Q: A proline in a short turn between two strands stands out at this site on Lysobacter lysozyme. How does the starting antibody Fv meet it?

Target: MLLLAAGLIRPWEGVRYTPYVDPVGVLTVCYGSTKNVDPNRKYTKAECQARLDADMREADAAVRRCVAREMPDGVRAALISLTFNVGPKPVCVGSPGKFARAGDWPNTCKSLELYKYAGGRVYRGLVLRRADERRVCEQGLR

Starting design: VH: QVQLVQSGAEVKKPGASVKVSCKASGYGVLKKVIHWVRQAPGQGLEYMGWILQKYGLINYAQKFQGRVTMTRDTSISTVYMEVRRLRSDDTAVYYCATLAPLSDVWGQGTLVTVSS VL: DIVMTQSPSSLSASVGDRVTITCRASQNVSNELHWYQHEPGKAPKLLIYAASSLQGGVTSRFSGSGSGTDFTLTISTLQPEDFATYYCLQAQTLIYTFGGGTKVDIK

Here is the predicted structure of the unmutated complex.
């Protein structure tokens, strides 16, 4: 399940071993990691993997806390990936969490597409990312 | 919405120092990197460096290393940029800015004039 | 620090002309190249980010292309309000670098 989430996250996040400032002005490194970033060093592959694992576990903890029920592996992986990208609010107080708490997996997966905005505008990269997450989300629903 | 408001124009003599302030307001501003940029009369935009308030992290462009000091006061969400041992070619408008595509905000600029 | 070489430094053009402005980076900056418009008395305004993405609220007369080291800003049909100085900005490294600027004078 975390491997399935990593498979969604890695291609969309990419990896940068040297710190950078992201499109909203936040100091970032590795697979989109923003905690305790030292701008004056290069990070190793192992350090970036450890940061990815920690950030995925944090996202999974938020998903488990806010949707306290068993769910299909693809649904859980998609919610982890969404939470990793945009934070826990969609799962904890938004439509994806609401549908997931009700066990409505089809609408859980469809609702991922709501999260395609940055700065009030639709971004093609977010549209494509949400579609990839929806595809994985829906795979286990047959 | 992020806003950046700068201190007013200053006139200084060569050899003095100047400290320009930039007050940031809005959601998450302590975690956003704030950049400093200047423009001398008849010249292009020149990048000076950046500061991150939350962690006190700072980087200077090579040209300004050793003469420029950036500081912050997180309690009033304000960053400062100081140029020491001013020369006439430090006469410029100094800007603070976010320089982020999804949050591109500039202060109004601060004219610093260095004349004898 | 990465050096950005922008050309031309100035140009004169008529309303309706197609204008192209180039930037060359001293090393690979991937697509982390942004274009700014700067009018006297105003703060710079972002036009194009990530080499080719149009900023919200910016007219589609502006477009950007390129990657790596060579980048182009194009104004398809020059208008009177496009009188300004244009700058590229690389943001690939933590220390950003502006190009020298291109002043566009409208005949």
């Amino acid at each position: 399940m975390l491997l399935l989430a990593a498979g969604l996250i890695r291609p969309w996040e990419g990896v940068r071993y040297t710190p950078y400032v992201d499109p909203v002005g936040v100091l970032t490194v590795c697979y989109g990691s923003t905690k305790n970033v030292d701008p004056n060093r290069k990070y190793t592959k192992a350090e970036c993997q450890a940061r990815l694992d920690a950030d995925m576990r944090e996202a999974d903890a938020a998903v488990r806390r806010c949707v306290a029920r068993e769910m299909p592996d693809g649904v859980r992986a998609a919610l982890i990936s969404l939470t990793f990208n945009v934070g826990p609010k969609p799962v904890c107080v938004g439509s994806p969490g609401k549908f997931a708490r009700a066990g409505d997996w089809p609408n859980t997966c469809k609702s991922l597409e709501l999260y395609k905005y940055a700065g009030g505008r639709v971004y093609r990269g977010l549209v494509l990312r949400r579609a990839d997450e929806r595809r994985v989300c829906e795979q286990g629903l047959r | 919405q992020v806003q950046l408001v700068q201190s007013g124009a200053e006139v200084k003599k060569p050899g003095a120092s100047v400290k320009v302030s930039c007050k940031a307001s809005g959601y998450g501003v302590l975690k956003k990197v704030i950049h400093w940029v200047r423009q001398a009369p008849g010249q292009g935009l020149e990048y000076m460096g950046w500061i991150l308030q939350k962690y006190g992290l700072i980087n200077y462009a090579q040209k300004f290393q050793g003469r420029v000091t950036m500081t912050r006061d997180t309690s009033i969400s304000t960053v400062y940029m100081e140029v020491r041992r001013l020369r006439s070619d430090d006469t410029a408008v100094y800007y603070c800015a976010t320089l982020a595509p999804l949050s591109d905000v500039w202060g109004q600029g601060t004219l610093v004039t260095v004349s004898s | 620090d990465i050096v950005m070489t922008q050309s031309p430094s100035s140009l004169s053009a008529s309303v309706g002309d197609r204008v192209t402005i180039t930037c060359r980076a001293s090393q690979n900056v991937s697509n982390e190249l942004h274009w700014y418009q700067h009018e006297p008395g105003k703060a710079p305004k972002l036009l194009i980010y990530a080499a080719s993405s149009l900023q919200g609220g910016v007219t589609s007369r502006f477009s950007g292309s390129g990657s790596g080291t060579d980048f182009t800003l194009t104004i398809s049909t020059l208008q009177p309000e496009d009188f300004a100085t244009y700058y590229c900005l690389q943001a690939q490294t933590l220390i950003y670098t502006f190009g020298g600027g291109t002043k566009v004078d409208i005949k």

A: All structures and outcomes here are model predictions, not experimental findings. With each chain numbered sequentially, that proline is target Pro23. Heavy-chain Pro101 and Leu102 rest against it, and Leu102 shares a backbone hydrogen bond with it. Heavy-chain Lys32, Val33 and Ala100 hold the adjoining residues, while heavy-chain Trp50 and Leu57 and light-chain Leu94 surround target Pro39. Each round mutates the best design so far, called the reference.

Q: Would heavy-chain L102Y/S103A with light-chain A91S make the binder better?

A: Probably not; it is predicted to be far worse. Heavy-chain Leu102 covers target Pro23, Val24 and Tyr123, while the other two positions make little contact. That casts suspicion on the tyrosine, but there is no reliable pose to check.

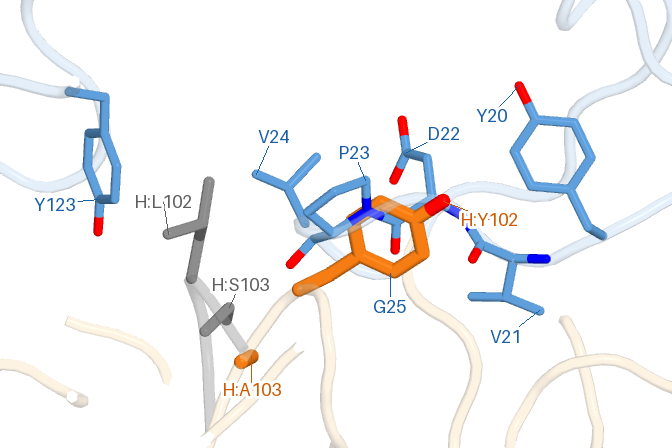
Heavy-chain L102Y/S103A overlaid on the reference pose near target Pro23, Val24 and Tyr123, with old side chains gray, new ones orange and target residues blue. Only one of the repeated predictions is pictured each time, with dashes for its possible hydrogen bonds; some don't hold up in repeat predictions, and the text doesn't count them.

Q: How does heavy-chain L102N with light-chain L94R affect recognition?

A: Predicted recognition suffers badly, and the variant cannot be placed with confidence. Both leucines cover largely nonpolar surface, the light-chain one at target Pro19, Tyr20 and Pro39. Polar or charged replacements plausibly suit those patches poorly.

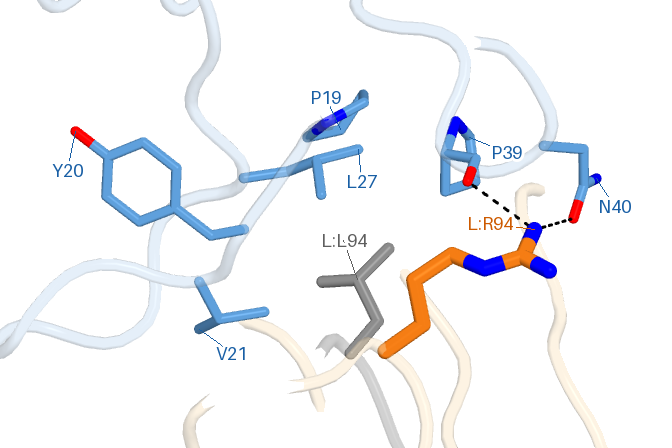
Light-chain L94R beside target Pro19, Tyr20 and Pro39.

Q: Is light-chain Y49F/L94N worth synthesizing, judging by predicted affinity?

A: No, its predicted affinity is lower. Framework Tyr49 only grazes target Tyr123, so losing the nonpolar contacts of light-chain Leu94 seems the likelier cause, though the new pose is uncertain.

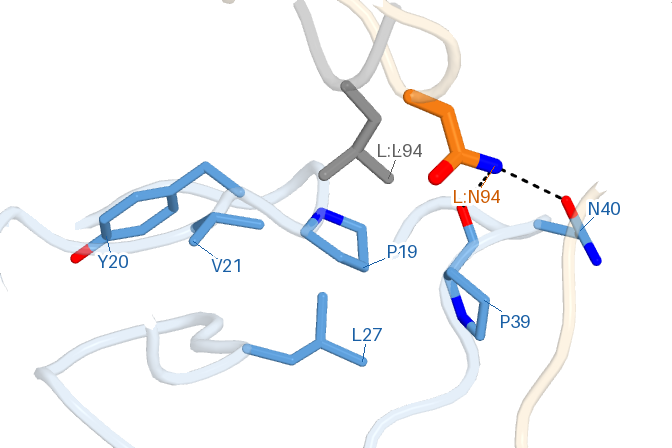
Light-chain L94N beside target Pro19, Tyr20 and Pro39.

Q: Would heavy-chain Q53I/A100G with light-chain Q92Y hurt modelled binding?

A: Yes, it's predicted to hurt. In the reference, heavy-chain Gln53 has no stable partner, heavy-chain Ala100 touches target Val24, and the backbone of light-chain Gln92 hydrogen-bonds to target Arg16. Glycine removes a methyl group and may loosen the loop, but no dependable pose supports that inference.

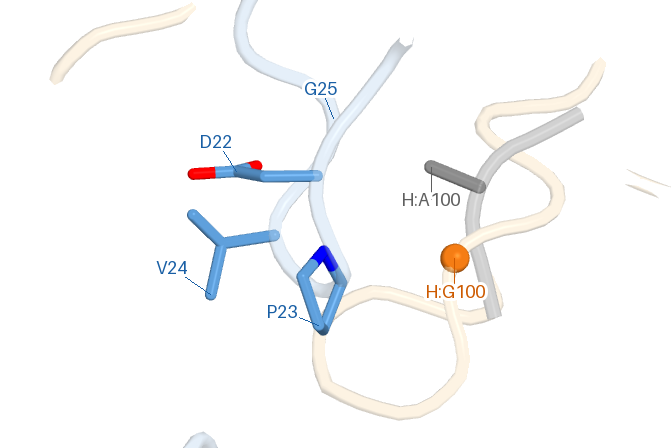
Heavy-chain A100G beside target Pro23, Val24 and Gly25.

Q: Would heavy-chain K31R/A100G with light-chain S53N improve the binder?

A: Probably not; it looks much worse in the prediction. Heavy-chain Lys31 merely brushes target Gly25 and Val26, and light-chain Ser53 has no lasting contact. Glycine is again a suspect, although it is not isolated and the new contacts are unresolved.

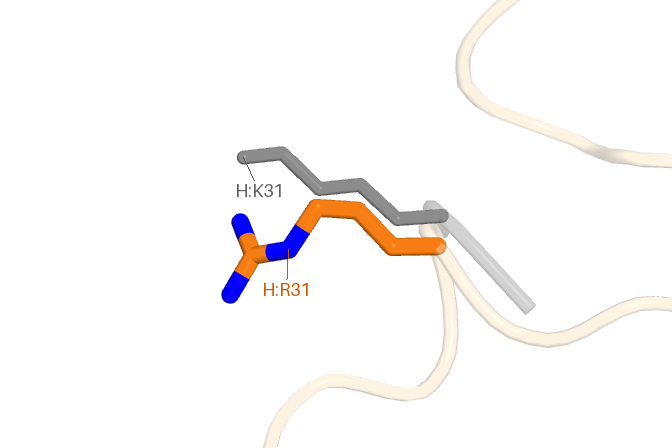
Heavy-chain K31R overlaid on the reference pose, with no target residue near enough to draw.

Q: What does heavy-chain Y55R with light-chain Q92W do to recognition?

A: Predicted recognition improves greatly, and this becomes the reference. Where heavy-chain Tyr55 has no steady contact, the long, flexible arginine lies against target Asn36 and hydrogen-bonds to the Val37 backbone. Light-chain Trp92 keeps the backbone bond to target Arg16 and adds packing against it, as aromatic rings often do with arginine. Either mutation, or both, could supply the gain.

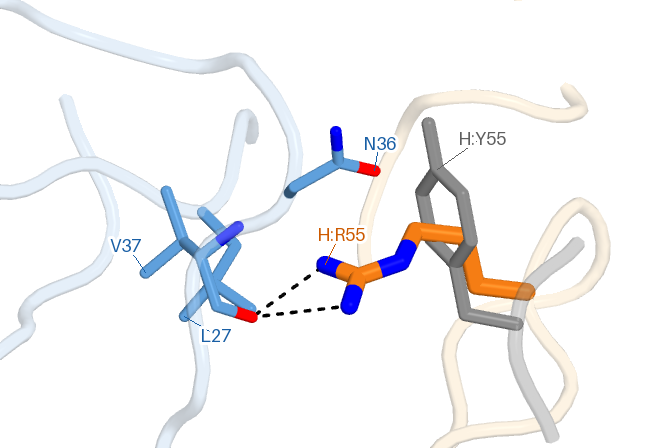
Heavy-chain Y55R beside target Leu27, Asn36 and Val37.

Q: Is heavy-chain N59Q/L102F with light-chain Y49F worth making?

A: Yes, likely worth it; predicted binding improves, and all three mutations join the reference. Heavy-chain Asn59 hardly reaches target Pro39 and Asn40, whereas glutamine, one methylene longer, hydrogen-bonds to the Pro39 backbone and to Asn40. Heavy-chain Phe102 preserves the bond to target Pro23 and the packing on Pro23, Val24 and Tyr123, but drops a contact that leucine makes with target Ala118 in the preceding reference.

Light-chain position 49 goes from resting on target Tyr123 to skimming it and Arg121, and light-chain Leu94 picks up target Leu27. The new hydrogen bonds are a plausible explanation, though not an isolated one.

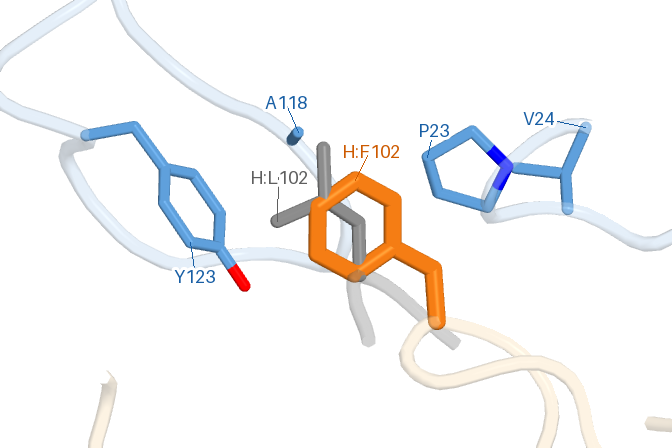
Heavy-chain L102F beside target Pro23, Val24, Ala118 and Tyr123.

Q: Would heavy-chain V33M/A100Y with light-chain W92Q be expected to hurt how the binder sticks?

A: Yes, it's predicted to hurt a lot. Heavy-chain Met33 keeps valine's contacts with target Val21 and Gly25. Heavy-chain Tyr100 spreads beyond target Val24 to Val21 and Gly25, yet heavy-chain Phe102 loses its backbone bond to Pro23, perhaps because the added bulk displaces the loop. The light-chain reversion also gives up packing on target Arg16.

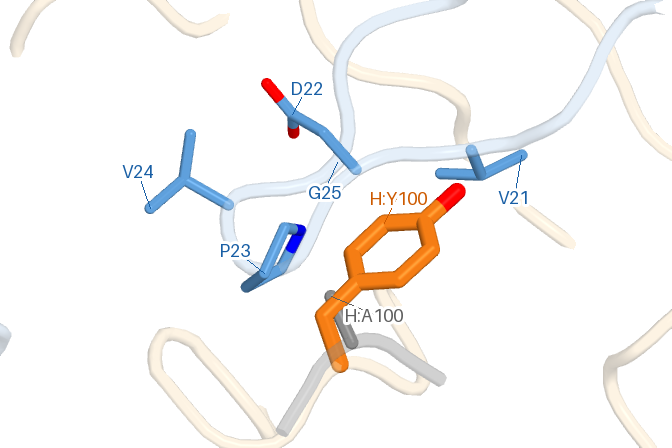
Heavy-chain A100Y beside target Val21, Pro23, Val24 and Gly25.

Q: What effect does heavy-chain K32V/F102W with light-chain G56W have on recognition?

A: Predicted recognition is essentially the same, so the reference stays. Heavy-chain Val32 trades a hydrogen bond to the target Val24 backbone for contact with Gly25. Heavy-chain Trp102 retains phenylalanine's contacts and adds target Ala118 and Leu126, while light-chain Trp56 settles against target Arg121. The gains and the loss may cancel, or each may matter little.

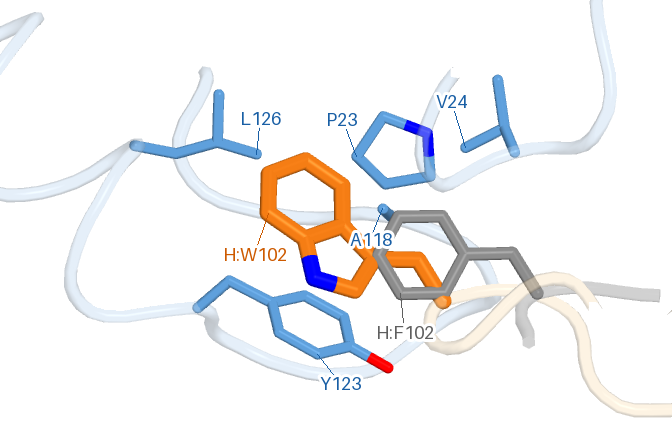
Heavy-chain F102W beside target Pro23, Val24, Ala118, Tyr123 and Leu126.

Q: Is heavy-chain L52R with light-chain Y96Q worth synthesizing?

A: Probably not; predicted binding is unchanged. Heavy-chain Arg52 loses most of leucine's contact with target Leu27, and light-chain Gln96 loses a faint touch on target Val21. Heavy-chain Arg55 swaps its earlier contacts for a hydrogen bond to target Asn36. These positions appear tolerant.

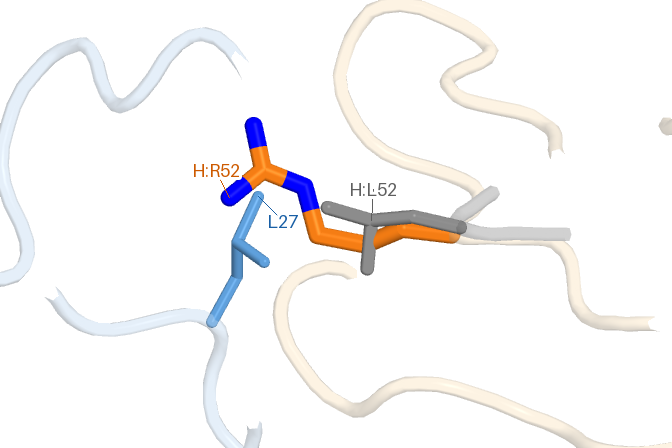
Heavy-chain L52R beside target Leu27.

Q: Would heavy-chain V33Y/W50L hurt modelled binding?

A: Yes, severely, according to the prediction. The pose shifts: heavy-chain Tyr33 meets target Lys98 and Ala102 instead of Val21 and Gly25, and heavy-chain Leu50 lacks tryptophan's contact with target Pro39. Heavy-chain Arg55 and Gln59 and light-chain Leu94 lose contacts too. Enlarging one side chain while shrinking the other probably spoils the fit.

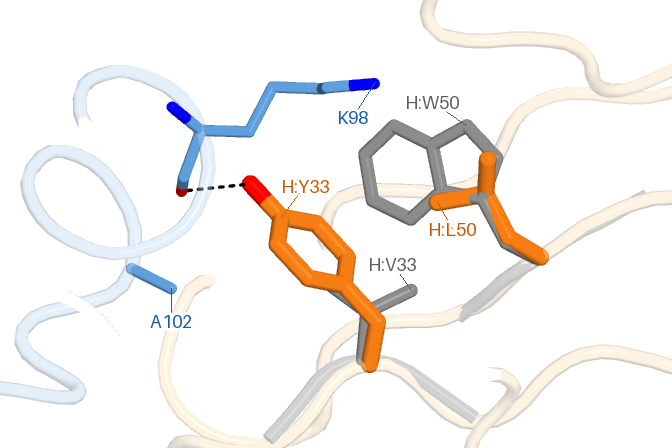
Heavy-chain V33Y/W50L near target Lys98 and Ala102, with the reference binder overlaid on the new pose.

Q: Would heavy-chain R55K with light-chain W92Y make the binder better?

A: Probably not; it looks unchanged in the prediction. The lysine hydrogen-bonds to target Asn36, replacing arginine's packing there and its bond to Val37. The tyrosine reproduces tryptophan's backbone bond and packing with target Arg16. Similar chemistry seems sufficient at both positions.

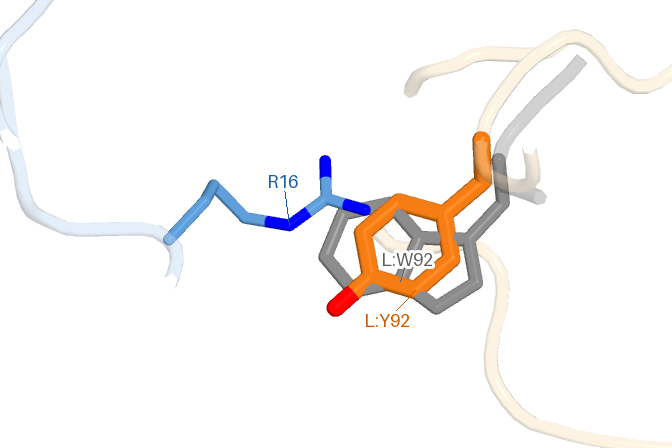
Light-chain W92Y beside target Arg16.

Q: How does heavy-chain A100T/P101D/S103R affect recognition?

A: Recognition is predicted to suffer greatly. On the heavy chain, Thr100 still touches target Val24, but Arg103 loses serine's slight contacts. Asp101 stays against target Pro23 and forms a backbone bond to it, while Phe102 loses its own. Removing the rigid proline may rearrange the loop, though the other mutations could contribute.

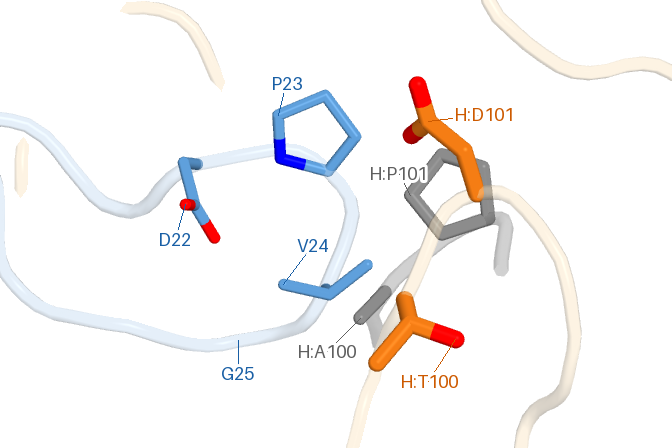
Heavy-chain A100T/P101D beside target Asp22, Pro23, Val24 and Gly25.

Q: Going by predicted affinity, is heavy-chain L57F/Q59G worth making?

A: Probably not; modelled binding is about the same. Phenylalanine rests on target Pro39 as leucine does, while glycine gives up glutamine's hydrogen bonds. Heavy-chain Arg55 also loses its bond to target Val37, and light-chain Leu94 its contact with target Leu27. Either the larger ring compensates, or the glutamine matters less than its contacts suggest.

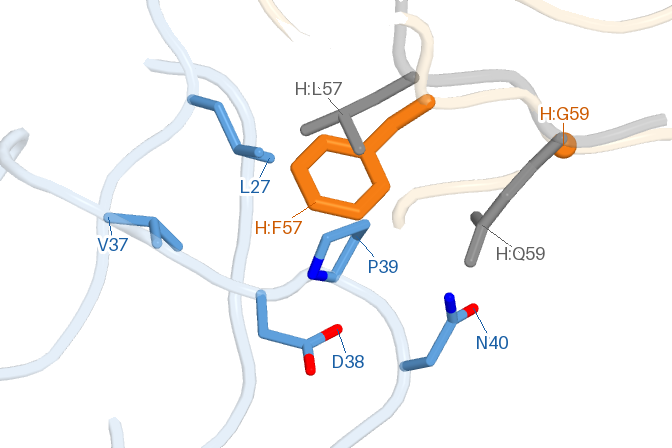
Heavy-chain L57F/Q59G beside target Val37, Pro39 and Asn40.

Q: Would heavy-chain K32Q/A100D/F102V be expected to hurt how the binder sticks?

A: Yes, it's predicted to hurt badly. All three original residues engage target Val24. A charge beside that nonpolar turn and a shorter side chain at heavy-chain 102 could both be costly, but the pose is too uncertain to tell.

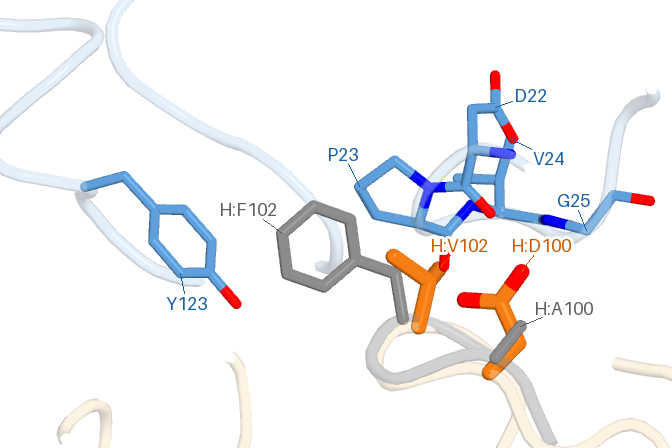
Heavy-chain A100D/F102V overlaid on the reference pose near target Pro23, Val24 and Tyr123.

Q: Which design comes out best overall?

A: The one carrying heavy-chain Y55R/N59Q/L102F and light-chain Y49F/Q92W. It is predicted to bind far better than the start, with a confidently modelled interface.

Final design: VH: QVQLVQSGAEVKKPGASVKVSCKASGYGVLKKVIHWVRQAPGQGLEYMGWILQKRGLIQYAQKFQGRVTMTRDTSISTVYMEVRRLRSDDTAVYYCATLAPFSDVWGQGTLVTVSS VL: DIVMTQSPSSLSASVGDRVTITCRASQNVSNELHWYQHEPGKAPKLLIFAASSLQGGVTSRFSGSGSGTDFTLTISTLQPEDFATYYCLQAWTLIYTFGGGTKVDIK

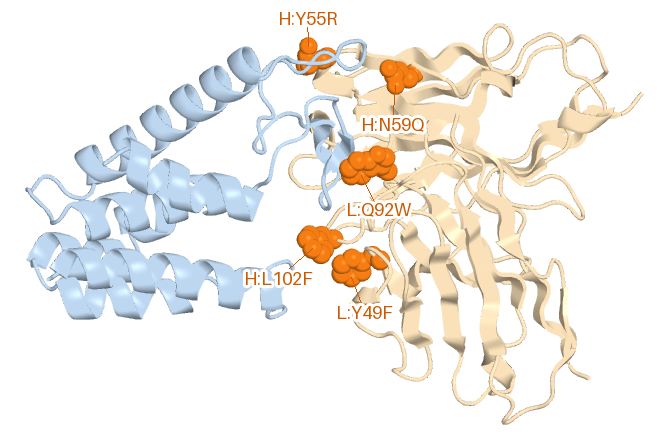
The final complex, with the target pale blue, the binder pale orange and side chains that differ from the start as orange spheres.

Q: What does this target want from a binder?

A: The predictions favor a close, nonpolar fit around target Pro23 and Val24, with backbone bonds from heavy-chain positions 33 and 102. On the heavy chain, that means keeping Val33, small Ala100 and rigid Pro101, with leucine, phenylalanine or tryptophan at 102. Around target Pro39, they favor retaining heavy-chain Trp50 and light-chain Leu94.

They also favor an aromatic ring at light-chain 92 against target Arg16, and a long hydrogen-bond donor, arginine or lysine, at heavy-chain 55 near target Asn36. Heavy-chain Gln59 fits but appears replaceable.

They argue against polar replacements for light-chain Leu94 and, on the heavy chain, against changing Ala100, combining V33Y/W50L, or putting tyrosine, asparagine or valine at 102. Each warning rests on combined mutations, so individual blame remains an inference. Extra contacts alone do not ensure better predicted binding, especially when the backbone bond from heavy-chain 102 to target Pro23 is lost.